# A nanobody interface with a bacterial CXXX repeat peptide modification system protein

The starting design was a nanobody (VHH) of 126 residues, modelled against a helix and an adjoining loop and strand of its target, a bacterial CXXX repeat peptide modification system protein. All structures, and all gains, losses and ties in binding, were computed rather than measured.

Target sequence: MHSEKVGMVTQEEKNRVMSLHERILGLEELLVSYGRQANIQEEKDELYERLVTDIGATKLKLQNWWDDMYCKYHWKSLEGCNWHIDFQTNEIFLDKNTP

Starting design: QVQLVESGGGLVQAGDSLRLSCAASGRLSSKASIGWFRQALGKEREFVAVIQLSNGKTYYTDSVKGRFTISRDNAKNTVYLQMNSLKPEDTAVYYCARRDLSINRPMGARSSYDYWGQGTQVTVSS

This is the structural model for those sequences.
Amino acid sequence: MHSEKVGMVTQEEKNRVMSLHERILGLEELLVSYGRQANIQEEKDELYERLVTDIGATKLKLQNWWDDMYCKYHWKSLEGCNWHIDFQTNEIFLDKNTP
Amino acid sequence: QVQLVESGGGLVQAGDSLRLSCAASGRLSSKASIGWFRQALGKEREFVAVIQLSNGKTYYTDSVKGRFTISRDNAKNTVYLQMNSLKPEDTAVYYCARRDLSINRPMGARSSYDYWGQGTQVTVSS
Repeated sequence: MHSEKVGMVTQEEKNRVMSLHERILGLEELLVSYGRQANIQEEKDELYERLVTDIGATKLKLQNWWDDMYCKYHWKSLEGCNWHIDFQTNEIFLDKNTP
Repeated sequence: QVQLVESGGGLVQAGDSLRLSCAASGRLSSKASIGWFRQALGKEREFVAVIQLSNGKTYYTDSVKGRFTISRDNAKNTVYLQMNSLKPEDTAVYYCARRDLSINRPMGARSSYDYWGQGTQVTVSS
């Protein structure tokens, strides 16, 4: 795995994506905690459904953030390769994989 | 799971219009992005357009801007590609596809999409 720096975002843009990432982690922790209850087999449980829905909605906002930044900055992309952000430096990296 | 079915392809003359439909079934997230790709004979599948269903934003490859419009009908769980001022170079099999939420790749990359339709042929004669 090789990562190439391809851009940077502003502090405000980084704060937004970091907030979304933190929300996903928090919601996933709640989902794990919920799974320890005796009633974990109830797929239609209202709390379980709310957690799953909120996770999905937050992931959509995260993907939209990446699309918005890509359209704003036009940084490098490669077919089959992901990006990541360094939350401490605001740097954007392209993660190269060999097929 | 999710199934996507394209329709609306056909043989037309240059300058004509066509409207493609992508009907989704199964547990399709109503907020997932839906894109259109096309593959001409002997070429790789290429990005045409995408709509972000969560906010209605649309994006297009340069060669179709101003001529093609992607849209949705929320009531029918259907995404459309309106193709105006068709040219012979628009001849291709057109595929609709659903964006994979679990990966962080560009909207125009084939690998960003996890479900694909079977395709519909569009042929534009000069």

Residues are numbered sequentially along each chain, not by an antibody scheme. On the helix, binder K31 of CDR1 lay against target L60. In CDR2, Q52 hydrogen-bonded to target N64 and D67, while K57 and Y59 engaged target D68. CDR3 formed a salt bridge from R99 to target D67, paired its backbone at N104 with target W83, and reached target E79 and G80 through S111. Each design was made from the best one so far, called the template, and compared with it.

## CDR3 at the target loop and helix

The first design changed A to G at position 109, where the alanine only grazed target E79. This variant was predicted to be a much weaker binder than the template, and it could not be placed reliably on the target. So slight a contact hardly explained the loss; glycine may instead have made CDR3 too flexible.

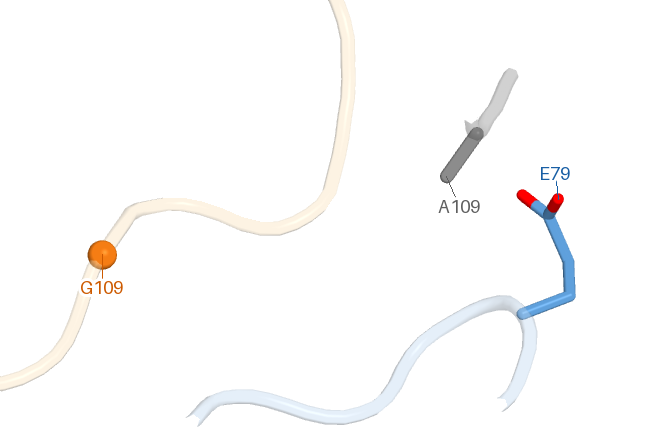
A to G at position 109 near target E79, with the old side chain in gray, the new in orange and target residues in blue. Only one of the repeated predictions is pictured each time, with dashes for its possible hydrogen bonds; a bond that most other predictions lack is treated as absent in the text.

The next mutation, L to Y at position 101, replaced a leucine resting on target L60 and Q63. Modelling suggested that the binder lost affinity. No dependable pose emerged, but a rigid aromatic ring may have fitted this part of the helix less well than leucine.

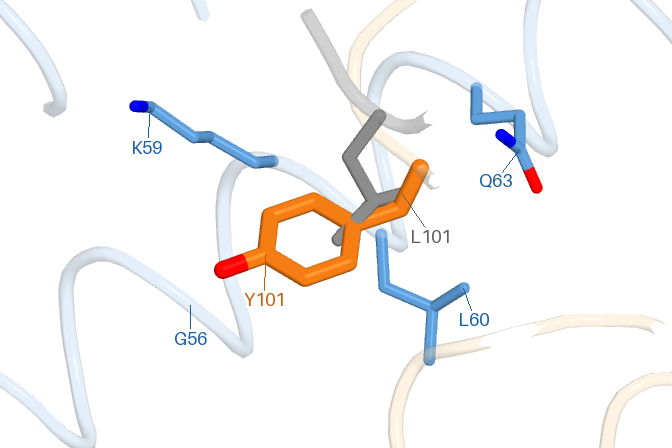
L to Y at position 101, with target G56, K59, L60 and Q63.

## CDR2 and CDR3 along the helix and strand

In CDR2, Q to N at position 52 shortened the amide side chain that hydrogen-bonded to target N64 and D67. The predicted consequence was strengthened binding, and this design became the template. N52 kept only the bond to target N64. The contacts alone did not explain the gain, although a shorter side chain may have been easier to accommodate.

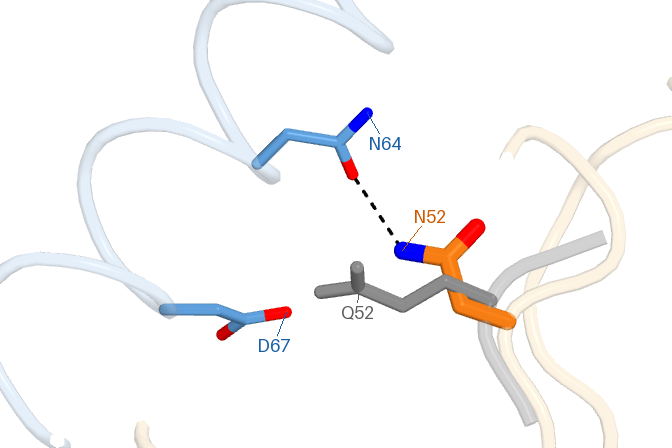
Q to N at position 52, with target N64 and D67.

One design combined R to K at position 99, N to S at position 104 and P to G at position 106. R99 had lain on target Q63 and formed the salt bridge to D67, N104 had touched target W66 and hydrogen-bonded to W83, and P106 had rested on target Y70 and W83. Computed binding was severely impaired, and the binding mode was uncertain. Altering the charged group, shortening a hydrogen-bonding side chain and removing a rigid proline could each have contributed.

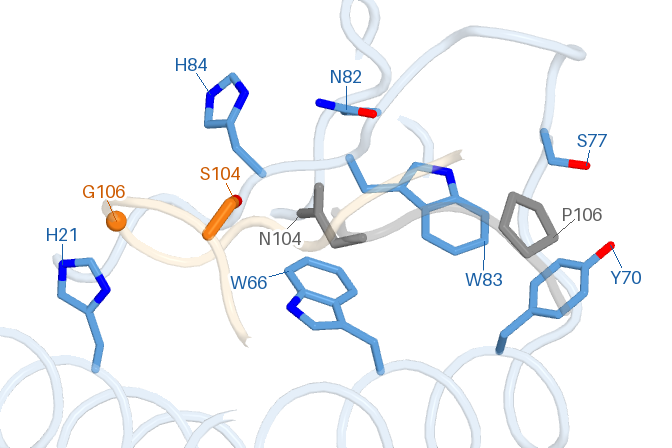
N to S at position 104 and P to G at position 106, with target W66, Y70 and W83.

Another made N to R at position 52, M to P at position 107 and A to T at position 109. The old residues had, respectively, hydrogen-bonded to target N64, lain against D67 and brushed E79. The variant was predicted to be a far weaker binder than the template. Yet R52 kept the bond to target N64 and added a salt bridge to D67, P107 met target D67 and Y70, T109 met target E79, and binder Y59 gained contact with target D67. These contacts did not account for the loss, which may have reflected crowding by arginine or backbone strain from proline.

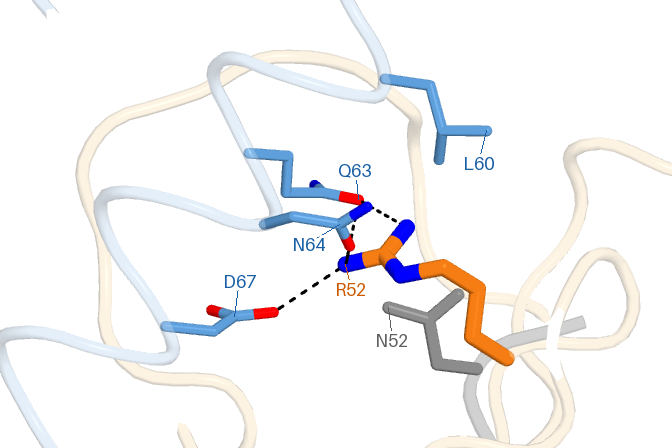
N to R at position 52, with target L60, Q63, N64 and D67.

N to R at position 52 was also tried with K to Y at position 31 and S to D at position 111. N52 had bonded to target N64, K31 had touched target L60, and S111 had hydrogen-bonded to target E79 and G80. Modelling suggested a large loss of affinity and gave no trustworthy complex. An aspartate beside target E79 could have been repelled, though its effect was not isolated.

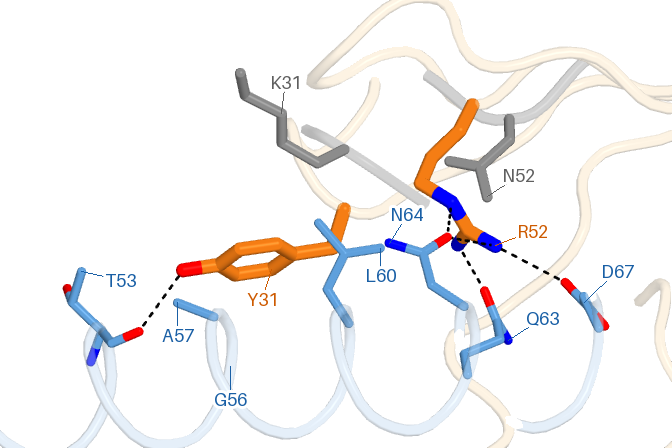
N to R at position 52 and K to Y at position 31, with target G56, L60, N64 and D67.

M to L at position 107 was paired with A to G at position 109, replacing residues that lay on target D67 and skimmed E79. The computed consequence was greatly weakened binding, with no well-defined pose. The glycine, already damaging alone, was the likelier cause.

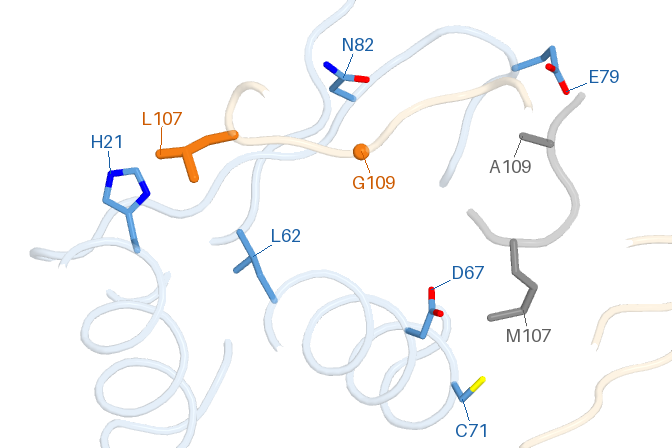
M to L at position 107 and A to G at position 109, with target D67, C71 and E79.

The following design made I to T at position 103 and N to K at position 104. I103 had only just reached target Q63, whereas N104 had sat against target W66 and bonded to the W83 backbone. Predicted binding was strongly impaired, and the new contacts could not be established. Lysine cannot reproduce the hydrogen-bonding geometry of a short amide, which may have mattered, as may the loss of hydrophobic bulk at position 103.

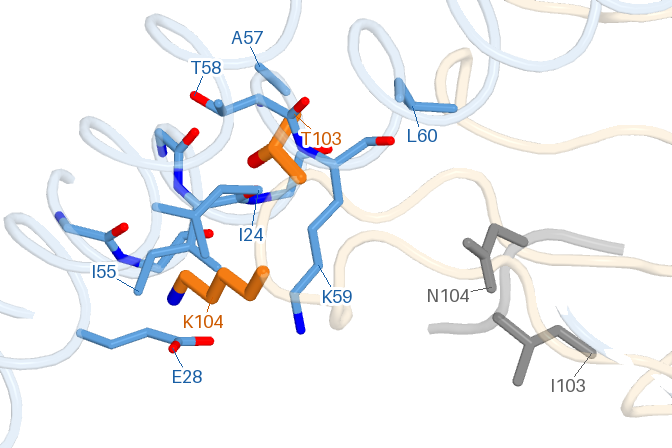
N to K at position 104 and I to T at position 103, with target residues including I55, K59 and L60.

## CDR1 and the rim near target Y70 and E79

A to S at position 32 and A to T at position 109 replaced alanines in marginal contact with target L60 and E79, respectively. The variant was predicted to bind about as well as the template, which was kept. S32 made no persistent contact, while T109 settled against target E79. Threonine thus appeared tolerable, pointing to R52 or P107 as the source of the loss when it had accompanied them.

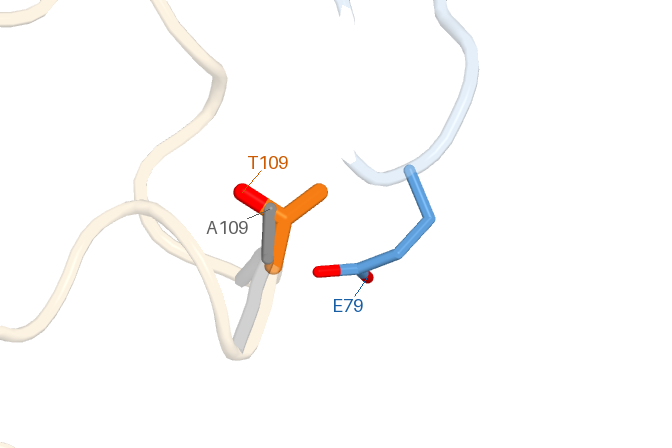
A to T at position 109, with target E79.

K to Y at position 31 was next combined with G to D at position 108. The lysine had rested on target L60, and the glycine had no regular partner. Modelling suggested that the binder gained affinity, and both mutations joined N52 in the template. Y31 held no steady contact, but D108 lay against target Y70 and hydrogen-bonded to it, and binder M107 also reached that ring. A carboxylate suits a tyrosine hydroxyl, making D108 a plausible contributor, although neither mutation was tested alone.

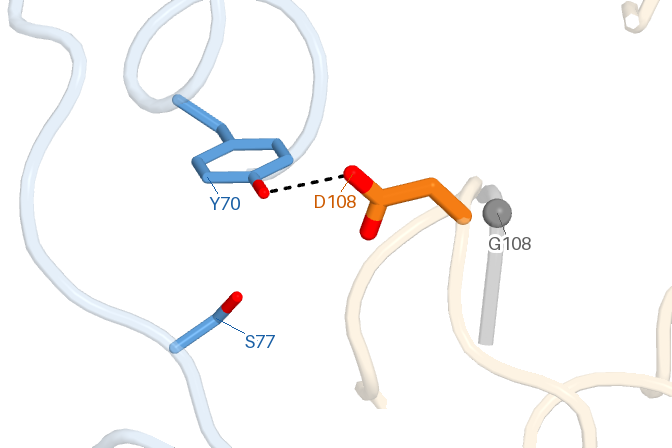
G to D at position 108, with target Y70 and S77.

M to L at position 107 was then made alone, at a methionine now touching target D67, Y70 and C71. The predicted consequence was essentially preserved binding, and the template retained methionine. Leucine kept the contacts with target D67 and Y70 but not C71, suggesting that either hydrophobic side chain could fill the site.

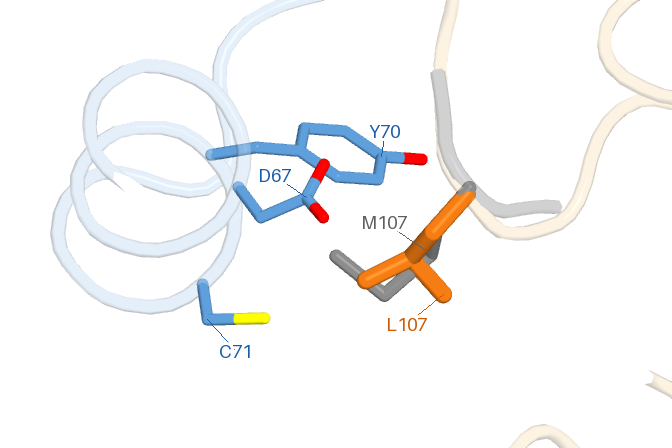
M to L at position 107, with target D67, Y70 and C71.

## The CDR2 turn and the span of CDR3

N to D at position 55 and A to L at position 109 altered residues that lightly touched target N64 and E79, respectively. Modelled binding was greatly impaired. The binder shifted, neither new residue held a contact, and binder S54 lost both its contact with target L60 and its hydrogen bond to N64. Either extra negative charge near the helix's aspartates or the bulk of leucine might have displaced it.

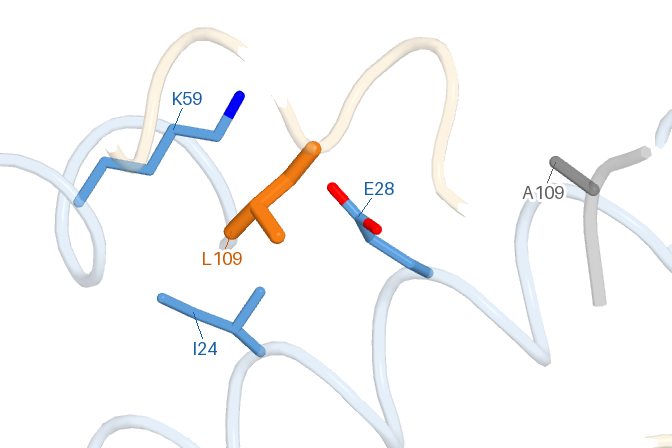
A to L at position 109, with target I24, E28 and K59.

A further design carried D to Y at position 100, N to L at position 104 and S to Q at position 111. In the template, the D100 backbone bonded to target Q63, N104 lay on target W66, and S111 bonded to target E79 and G80. This variant was computed to be a much weaker binder, and no reliable arrangement was found. Enlarging three small polar residues may have disturbed the fit along CDR3.

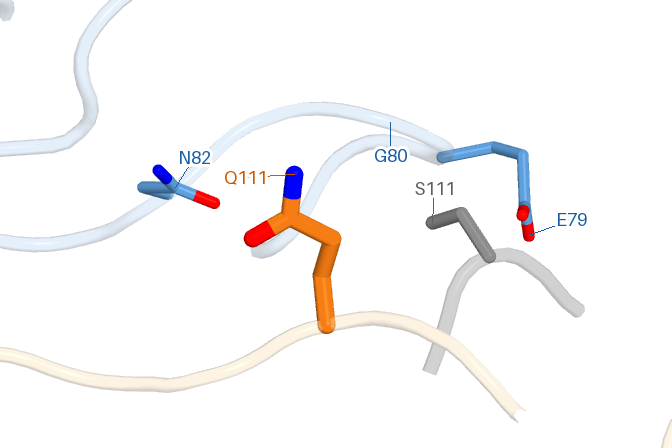
S to Q at position 111, with target E79, G80 and N82.

G to D at position 56 came with D to G at position 108 and A to L at position 109. Binder G56 had no lasting contact, D108 bonded to target Y70, and A109 grazed target E79. Modelling suggested a steep loss of affinity and left the pose unresolved. Removing the bond to target Y70 was one possible cause; L109, shared with the design that had shifted, was another.

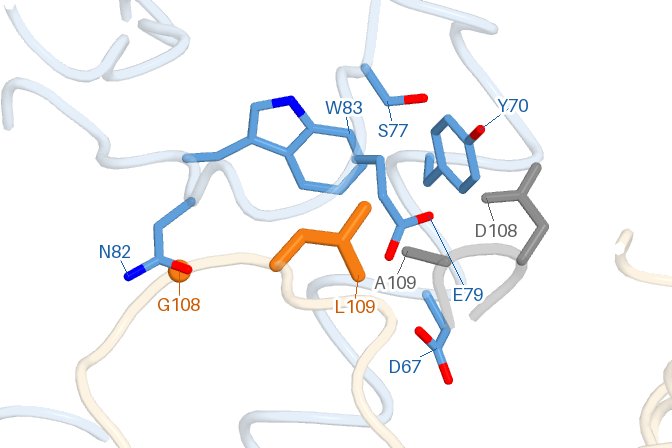
A to L at position 109 and D to G at position 108, with target Y70, S77 and E79.

## Packing along the helix

I to M at position 103 and N to Y at position 104 replaced residues that brushed target Q63 and rested on W66, respectively. The expected consequence was much weaker binding. M103 only skimmed target Q63 and N82, and Y104 still lay on target W66, so the contacts offered little explanation. Every replacement of N104 had accompanied a large loss, suggesting a need for its compact amide, though none was made alone.

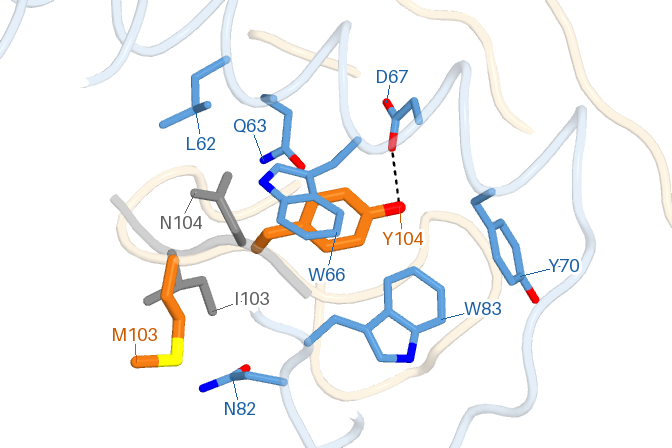
N to Y at position 104 and I to M at position 103, with target Q63, W66, N82 and W83.

S to I at position 30 was combined with N to I at position 52 and M to L at position 107. S30 had no stable contact, N52 bonded to target N64, and M107 touched target D67, Y70 and C71. Predicted binding was improved, and this design became the template. I30 lightly touched target G56 and L60, I52 grazed target N64 and D67, and L107 lay on target D67 and C71.

Elsewhere, binder Y31 gained contact with target G56, Y59 bonded to target D68, and the backbone bond to target Q63 passed from binder D100 to S102. Binder S54 lost its bond to target N64, and L101 left target L60. Since L107 alone had been neutral, the isoleucines may have helped the loops resettle on the helix.

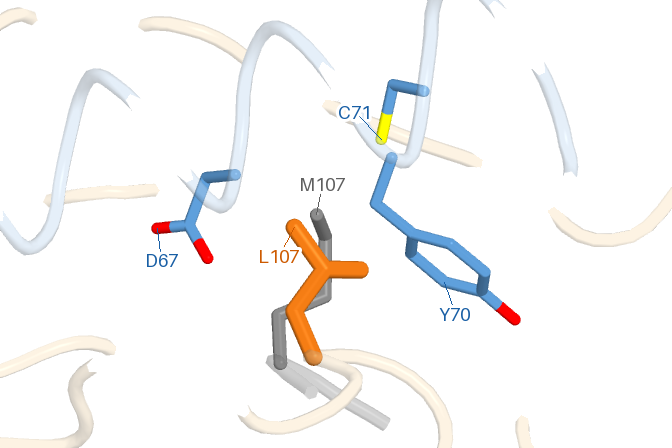
M to L at position 107, shown with target D67, Y70 and C71.

## The interface as a whole

This last design was the best overall, with a confidently modelled interface and far better predicted binding than the start. It carried the new residues I30, Y31, I52, L107 and D108.

Final design: QVQLVESGGGLVQAGDSLRLSCAASGRLSIYASIGWFRQALGKEREFVAVIILSNGKTYYTDSVKGRFTISRDNAKNTVYLQMNSLKPEDTAVYYCARRDLSINRPLDARSSYDYWGQGTQVTVSS

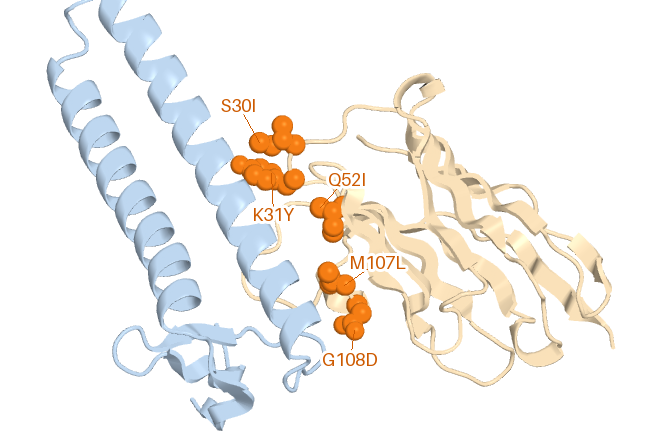
The final complex, with the target in pale blue, the binder in pale orange and side chains that differ from the start as orange spheres.

The predictions favored a binder that spanned the target's helix, loop and strand. Aromatic or aliphatic side chains at binder positions 31, 101 and 103 covered the helix around target K59, while basic R99 and K57 paired with target D67 and D68, supported by binder Y59. Further along, the preferred designs placed leucine or methionine at 107 and an aspartate at 108 beside target Y70. They retained N104 and P106 against target W83, and a small hydrogen-bond donor, S111, at target E79 and G80. Position 52 appeared to suit a compact side chain, polar or not.

The clearest things to avoid were glycine at 109 and tyrosine at 101, each predicted to weaken binding alone. On the less certain evidence of combined mutations, the predictions also disfavored arginine at 52, leucine at 109, and the replacements tried for N104 and S111.